Target, a DUF3887 domain-containing protein from Hymenobacter: MKKLLLFALLSLLTLPAYCQMDHTTLVELFFTEYTALGPDKALEHLYATSAAPQRNRAAFEQQRAALRQLTPEAVGRYYGRQLLRTDGLSWNLAASSYLVRFEQQPVRFTFTFYKANDRWGLYSFKVDTDLAEELTERLRLNYPLVEIRQP

Starting design, a 71-residue minibinder: NPPSSSSSSLGNKIKLAIVRAIVKGMMDFIEEEVKKAREKGFSDEEIEKKKEEMKEKIEEFLEPVKKILFA

Here is the predicted structure of the unmutated complex.
């Protein structure tokens, strides 16, 4: 009797799973696995959701290499993430960007997802590790003193 | 209409919560085992090897669970 009740409860958990994981769930699983299994395994599992892994292989490996350089020695402890921006570009295409807080520096992760029919999969992933020049230039353009008033 | 926010079903939120709870429990267990190993005088190299072995077991357990929950 208790085994049948446990089986029924587990079956109930599976009934709402008509739809596959949405793009928000894929990101949450990525960060969950990031802390438990490390960045390489987390990215490998996320990349496995891609519909066309061969088409983007070189770009993926470049970003995987960049992610691997975020070692405790290089960036310190991981403290968490914060959503910077999300765009539901359509019912089938979504993008989100995250501030990833390391002890020694900020890093930005950007995910895009595509749903060709009924399954969301990773379309692209990007790691941006050198944000200092970008941030400085944004301030300069937003708060010009005299340089932009040129004829 | 393009979605402006997540449209996760309640089922996916519950399944994600289950995965997070499992991961938290396993990481707390690893932390406790590392503490015990340090108290017994194991070297940093021995402790790191044991941590990696435990993480491999976490992956081996977690992958089937993910398949069941998110099939």
């Amino acid at each position: 009797m208790k085994k049948l009740l446990l089986f029924a409860l587990l079956s109930l958990l599976t009934l709402p799973a008509y739809c596959q994981m949405d793009h928000t769930t894929l990101v949450e699983l990525f960060f969950t696995e990031y802390t438990a299994l490390g960045p390489d395994k987390a990215l490998e599992h996320l990349y496995a959701t891609s519909a066309a892994p061969q088409r983007n292989r070189a770009a993926f490996e470049q970003q995987r290499a960049a992610l691997r350089q975020l070692t405790p020695e290089a960036v310190g402890r991981y403290y968490g993430r914060q959503l910077l921006r999300t765009d539901g570009l359509s019912w089938n295409l979504a993008a989100s960007s995250y501030l990833v807080r390391f002890e020694q520096q900020p890093v930005r992760f950007t995910f895009t997802f595509y749903k060709a029919n009924d399954r969301w999969g990773l379309y692209s992933f990007k790691v941006d590790t050198d944000l200092a020049e970008e941030l400085t230039e944004r301030l300069r353009l937003n708060y010009p003193l005299v340089e932009i008033r040129q004829p | 209409n393009p979605p402006s926010s997540s449209s996760s079903s309640l089922g996916n939120k519950i399944k994600l919560a289950i995965v997070r709870a499992i991961v938290k429990g396993m990481m707390d267990f690893i932390e406790e085992e590392v503490k015990k190993a340090r108290e017994k005088g194991f070297s940093d190299e021995e402790i790191e090897k044991k941590k990696e072995e435990m993480k491999e077991k976490i992956e081996e357990f977690l992958e089937p669970v993910k398949k069941i929950l998110f099939a």

The target site comprises a hydrophobic N-terminal stretch (M1 to L15), a loop (P16 to D22), and a helical surface mixing nonpolar L29, A36 and L37 with E28, E33, K41 and H45. The binder has two main helices. Nothing here was made or assayed, so all structures and outcomes are computed.

## Trial 1

F70->W, near the binder's C-terminus, is strongly favored by the calculation and becomes the baseline. Both rings rest on target M21, T25 and L29, but the larger indole probably covers this mostly nonpolar patch better. Binder I18, F29 and F61 also pick up contacts with the target's N-terminal stretch.

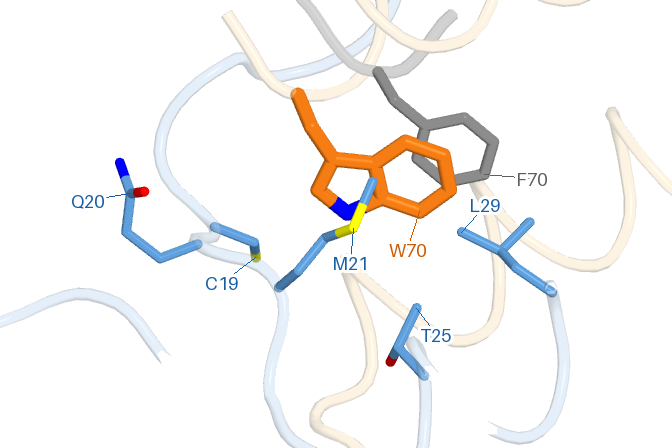
F70->W beside target M21, T25 and L29, with the old side chain gray, the new one orange and target residues blue. The close-ups each come from a single predicted structure, whose polar contacts are dashed; the text counts only contacts that most of the models share.

## Trial 2

G11->Q and E59->D together are predicted to be beneficial, and both carry forward. In helix 1, glycine only grazes target C19, whereas glutamine lies against P16 and C19. In helix 2, the shorter acid keeps the salt bridge to target K41 and the hydrogen bond to H45. Binder E56 now pairs with that lysine too. Either edit could account for the gain.

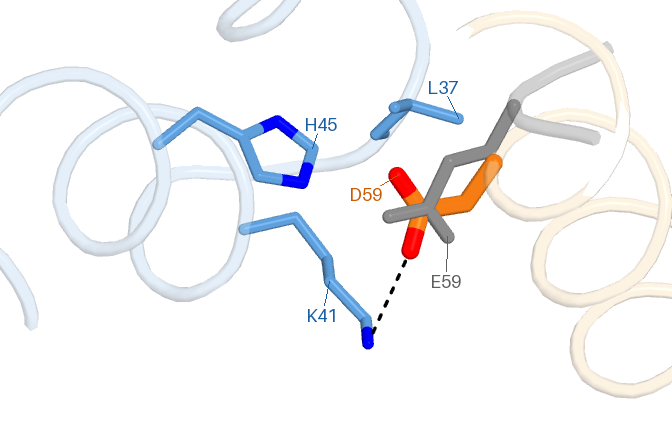
E59->D with target L37, K41 and H45.

## Trial 3

P2->I with E63->L is predicted to be neutral, so the baseline stands. Binder loop position 2 touches target W91 either way. In helix 2, leucine gives up the hydrogen bond to target H45 but removes a negative charge near target E33, changes that may offset each other.

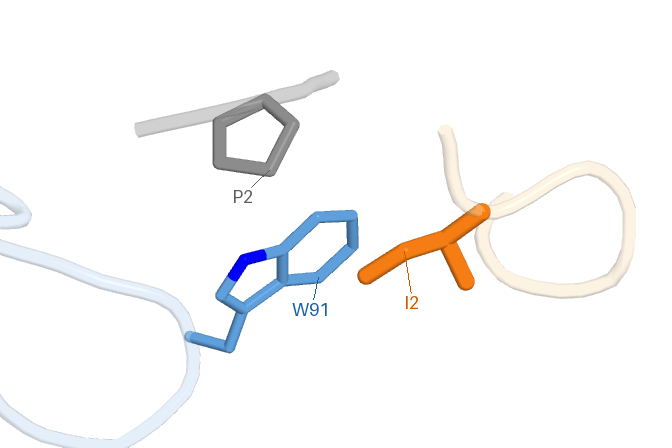
P2->I near target W91, with the old binder laid onto the new pose.

## Trial 4

The calculation is indifferent to M27->L, which is not kept. Both side chains reach from helix 1 to target A36, whose methyl group appears to suit either hydrophobic partner.

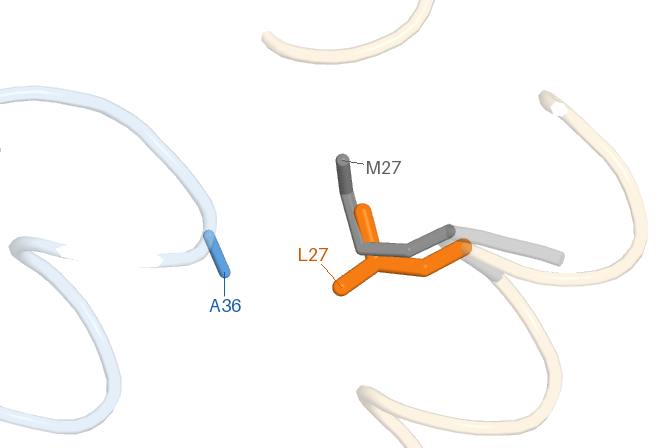
M27->L beside target A36.

## Trial 5

F29->L plus E63->D makes no appreciable predicted difference and is set aside. Neither residue at binder position 29 holds a steady target contact. Aspartate at 63 loses touch with target H45 but also withdraws from E33, possibly trading a hydrogen bond for less repulsion.

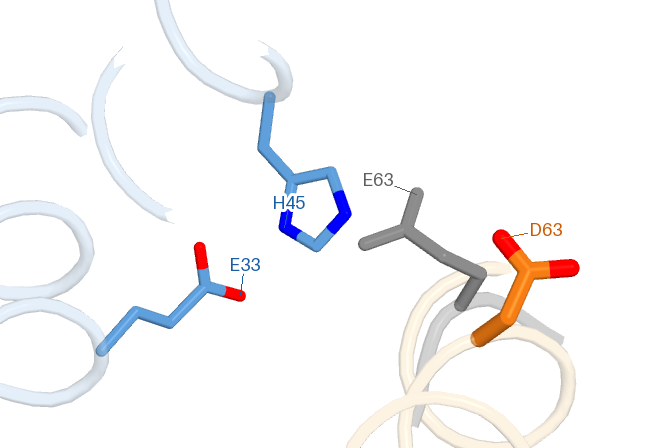
E63->D with target E33 and H45.

## Trial 6

K55->V with W70->Y is strongly disfavored and is dropped. In the baseline, binder K55 leans on target L37, and W70 covers target M21, T25 and L29. The variant has no reliable placement. Both edits shrink a contacting side chain, and tyrosine adds a hydroxyl near nonpolar surface, but their effects cannot be separated.

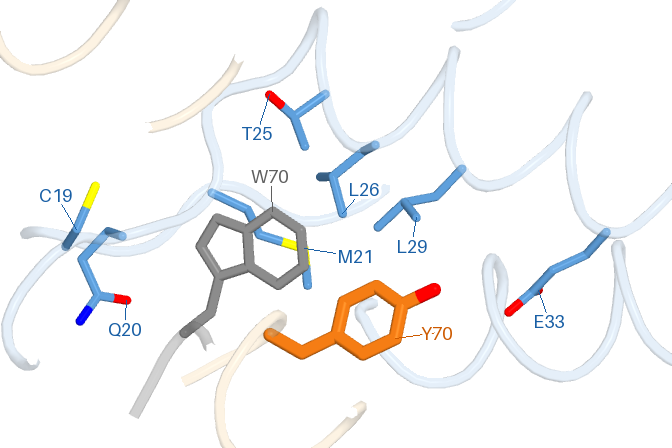
W70->Y laid onto the earlier design's pose, near target M21, T25, L29 and E33.

## Trial 7

I18->R and K66->R are together predicted to be highly deleterious, leaving the baseline in place. Binder I18 originally brushes target A8 and S11, while K66 lies along target L29 and forms a salt bridge with E33. No dependable complex emerges. A charge facing the hydrophobic stretch could be responsible, as could a bulkier cation at 66.

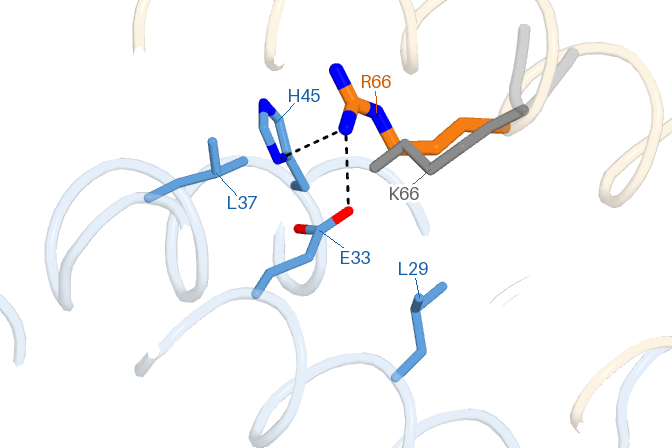
K66->R with target L29, E33, L37 and H45.

## Trial 8

On its own, K66->R is strongly disfavored by the calculation and is discarded. The binding mode again becomes uncertain, so this edit suffices to explain trial 7. Arginine preserves the charge, which suggests that shape matters: its broad guanidinium may not fit where lysine passes target L29 to reach E33.

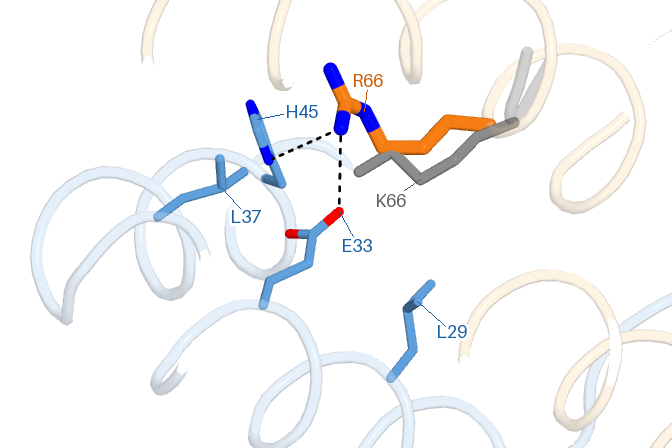
K66->R alone, with target L29, E33, L37 and H45.

## Trial 9

N12->H, I22->L and G25->L, all in helix 1, are predicted to be neutral as a set and are not adopted. Histidine keeps the hydrogen bond to the target Q20 backbone and adds contact with M21 and D22. Binder L22 meets target L4 and A8, and binder L25 meets target L4. The contacts do not explain why this extra packing brings no gain.

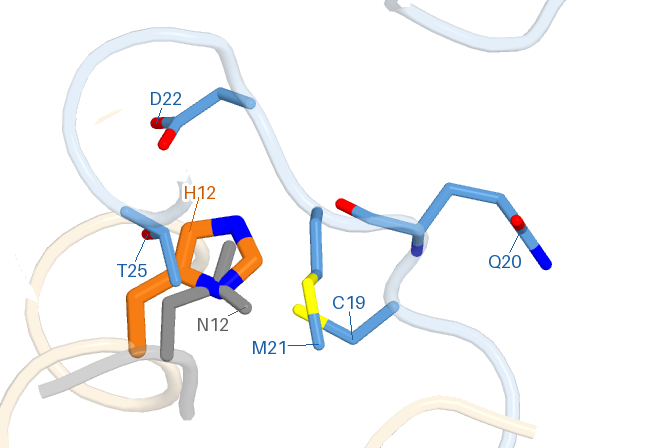
N12->H beside target Q20, M21 and D22.

## Trial 10

R20->I is neither favored nor disfavored, and arginine stays. From helix 1, it forms a salt bridge with target E28 and a hydrogen bond with T32, but sits near the positive target R81. Isoleucine merely skims T32. Attraction and repulsion plausibly disappear together.

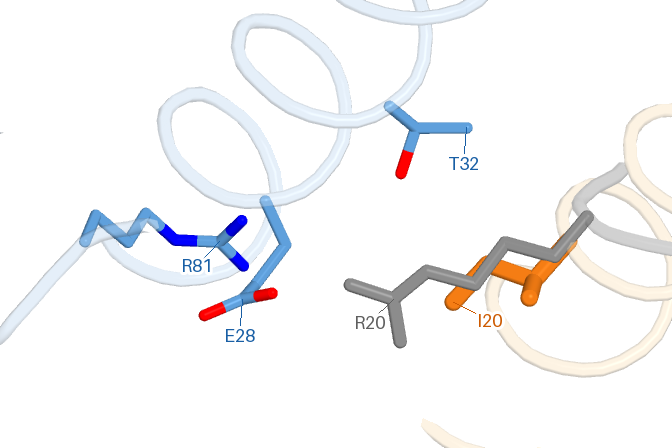
R20->I with target E28, T32 and R81.

## Trial 11

The calculation favors L16->I with E63->Q, giving a new baseline. Binder position 16, in helix 1, stays against target E28 and L29. Glutamine at 63 keeps the hydrogen bond to target H45 and adds one to E33, where glutamate faced a like charge. That swap is the likelier source of the gain, though it is not isolated.

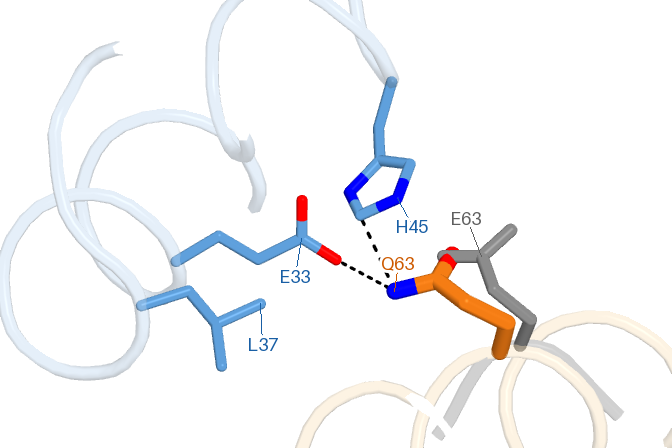
E63->Q with target E33, L37 and H45.

## Trial 12

Q63->N with K66->A is predicted to be severely deleterious and is not retained. No trustworthy arrangement is found. Alanine cannot replace lysine's salt bridge to target E33, and asparagine may be too short to link target E33 and H45 as glutamine does. Either loss could matter.

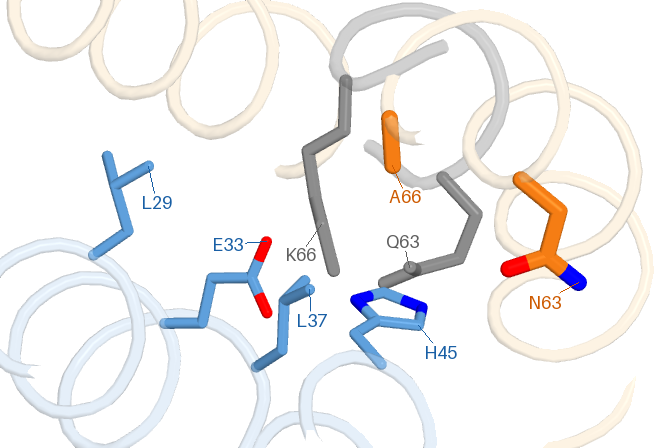
Q63->N and K66->A with target L29, E33, L37 and H45.

## Trial 13

I16->L, F29->Y and I58->L are jointly predicted to be beneficial, and all enter the baseline. Position 16 returns to leucine, still against target E28 and L29. Tyrosine in helix 1 reaches target M1, which the baseline's phenylalanine does not steadily touch. Leucine in helix 2 keeps the contact with target L37. No single edit can be credited, but isoleucine at 16 is evidently dispensable.

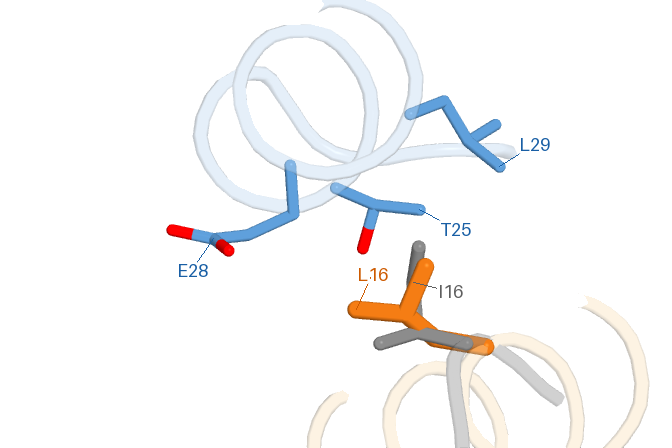
I16->L with target T25, E28 and L29.

## Trial 14

The combination V19->A, E56->S and L58->I is heavily disfavored, so the baseline holds. Alanine hardly reaches target L29, on which valine sits, and serine loses the salt bridge to target K41. Position 58 still meets target L37, but the binder shifts. Since earlier baselines carry I58, the two shortened side chains are the likelier causes.

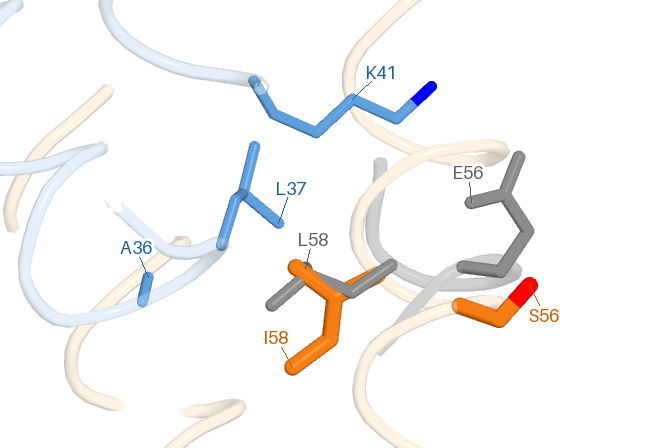
L58->I and E56->S with target A36, L37 and K41.

## Trial 15

I68->L, late in helix 2, comes out neutral in the prediction and is not taken up. Both isomers contact target L12, suggesting that branching matters little here.

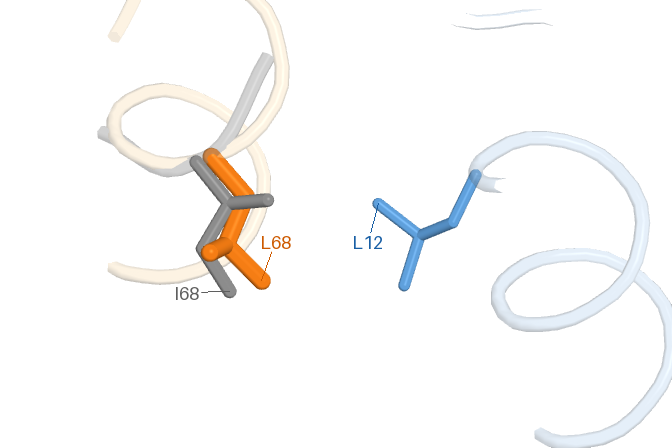
I68->L beside target L12.

## Trial 16

A large deleterious effect is predicted for V19->T with K66->R, and neither is kept. The baseline sets binder V19 against target L29 and pairs K66 with target E33, whereas the variant cannot be placed with confidence. Threonine brings a hydroxyl to a nonpolar contact, but arginine alone is enough for this result in trial 8, so threonine's effect remains unknown.

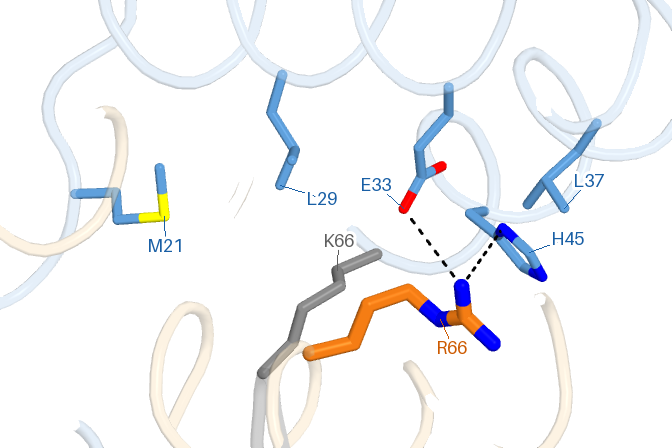
K66->R with target M21, L29, E33, L37 and H45.

## Trial 17

K55->F with I68->S is sharply disfavored by the calculation and is left behind. Phenylalanine settles on target A36, which lysine only grazes. Serine still touches target L12, but a small polar group is probably a poor partner for leucine. Removing an exposed lysine may also cost something, and the pair does not separate these possibilities.

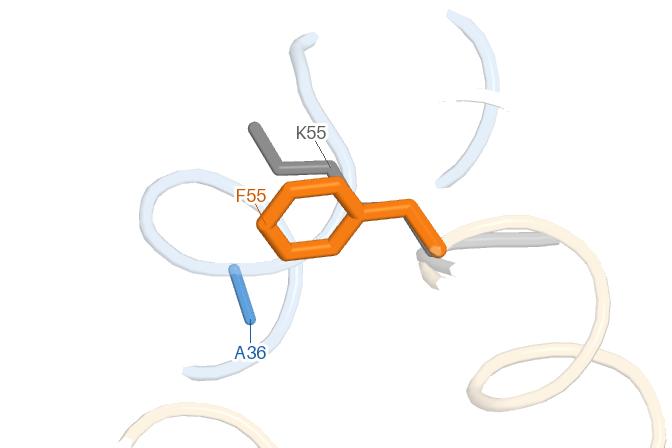
K55->F beside target A36.

## Trial 18

Q63->Y is predicted to be deleterious, so glutamine remains. Tyrosine loses the hydrogen bonds to target E33 and H45, while binder V19 and W70 slip off target L29. Leucine and aspartate show similar losses in neutral trials, but those are compared with glutamate. Tyrosine probably forfeits the better polar match that glutamine offers.

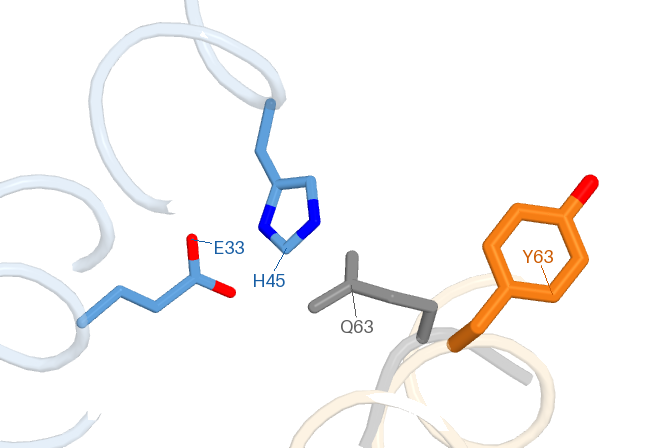
Q63->Y with target E33 and H45.

## Trial 19

V19->M with R20->Q is predicted to be neutral, and the baseline is unchanged. Methionine maintains the nonpolar contact with target L29. Glutamine hydrogen-bonds to target T32, giving up both the salt bridge to E28 and the repulsion from R81, consistent with the balance inferred in trial 10.

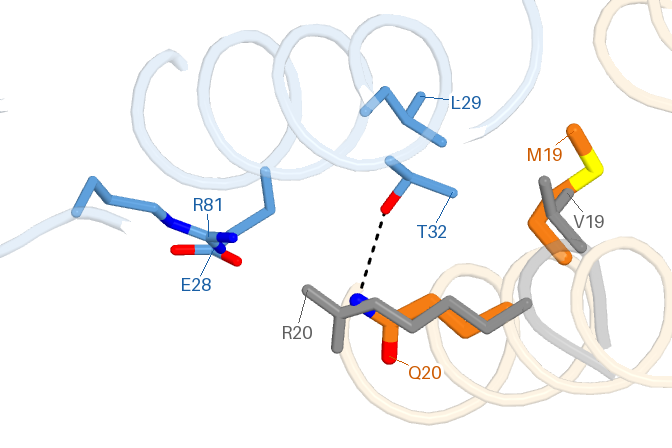
R20->Q and V19->M with target E28, L29, T32 and R81.

## What the target wants

The best design overall comes from trial 13 and is strongly favored over the start, with a confidently modelled interface. It carries G11->Q, F29->Y, I58->L, E59->D, E63->Q and F70->W.

Final sequence: NPPSSSSSSLQNKIKLAIVRAIVKGMMDYIEEEVKKAREKGFSDEEIEKKKEEMKEKLDEFLQPVKKILWA

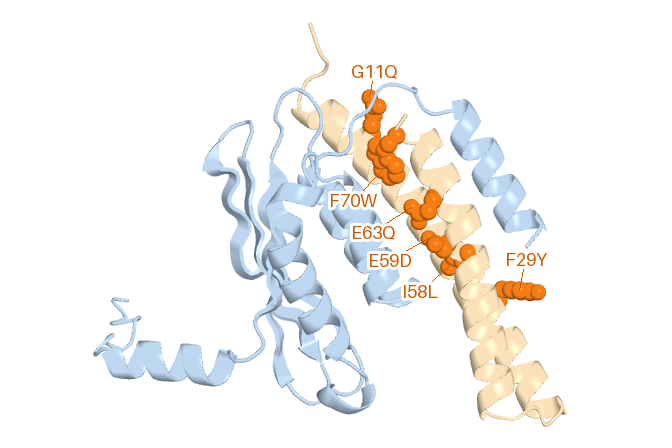
The final complex, with the target pale blue, the binder pale orange and side chains that differ from the start as orange spheres.

The predictions favor hydrophobic cover around target L29, supplied by binder L16, V19 and especially W70, which also spans target M21 and T25. The target's N-terminal stretch takes mostly nonpolar partners, including binder I22, F61 and I68, while binder L58 covers target L37.

On the polar side, they favor lysine at binder 66 for target E33, glutamine at 63 to link target E33 and H45, and acids at 56 and 59 for target K41. Binder positions 20 and 27 appear tolerant, and extra contacts alone do not guarantee a predicted gain.

The clearest substitutions to avoid are arginine at binder 66 and tyrosine at 63, each disfavored alone. Shortening binder 19, 56, 63 or 66, replacing K55 with a hydrophobic residue, and putting serine at 68 or tyrosine at 70 also warrant caution, though that evidence comes from combined edits.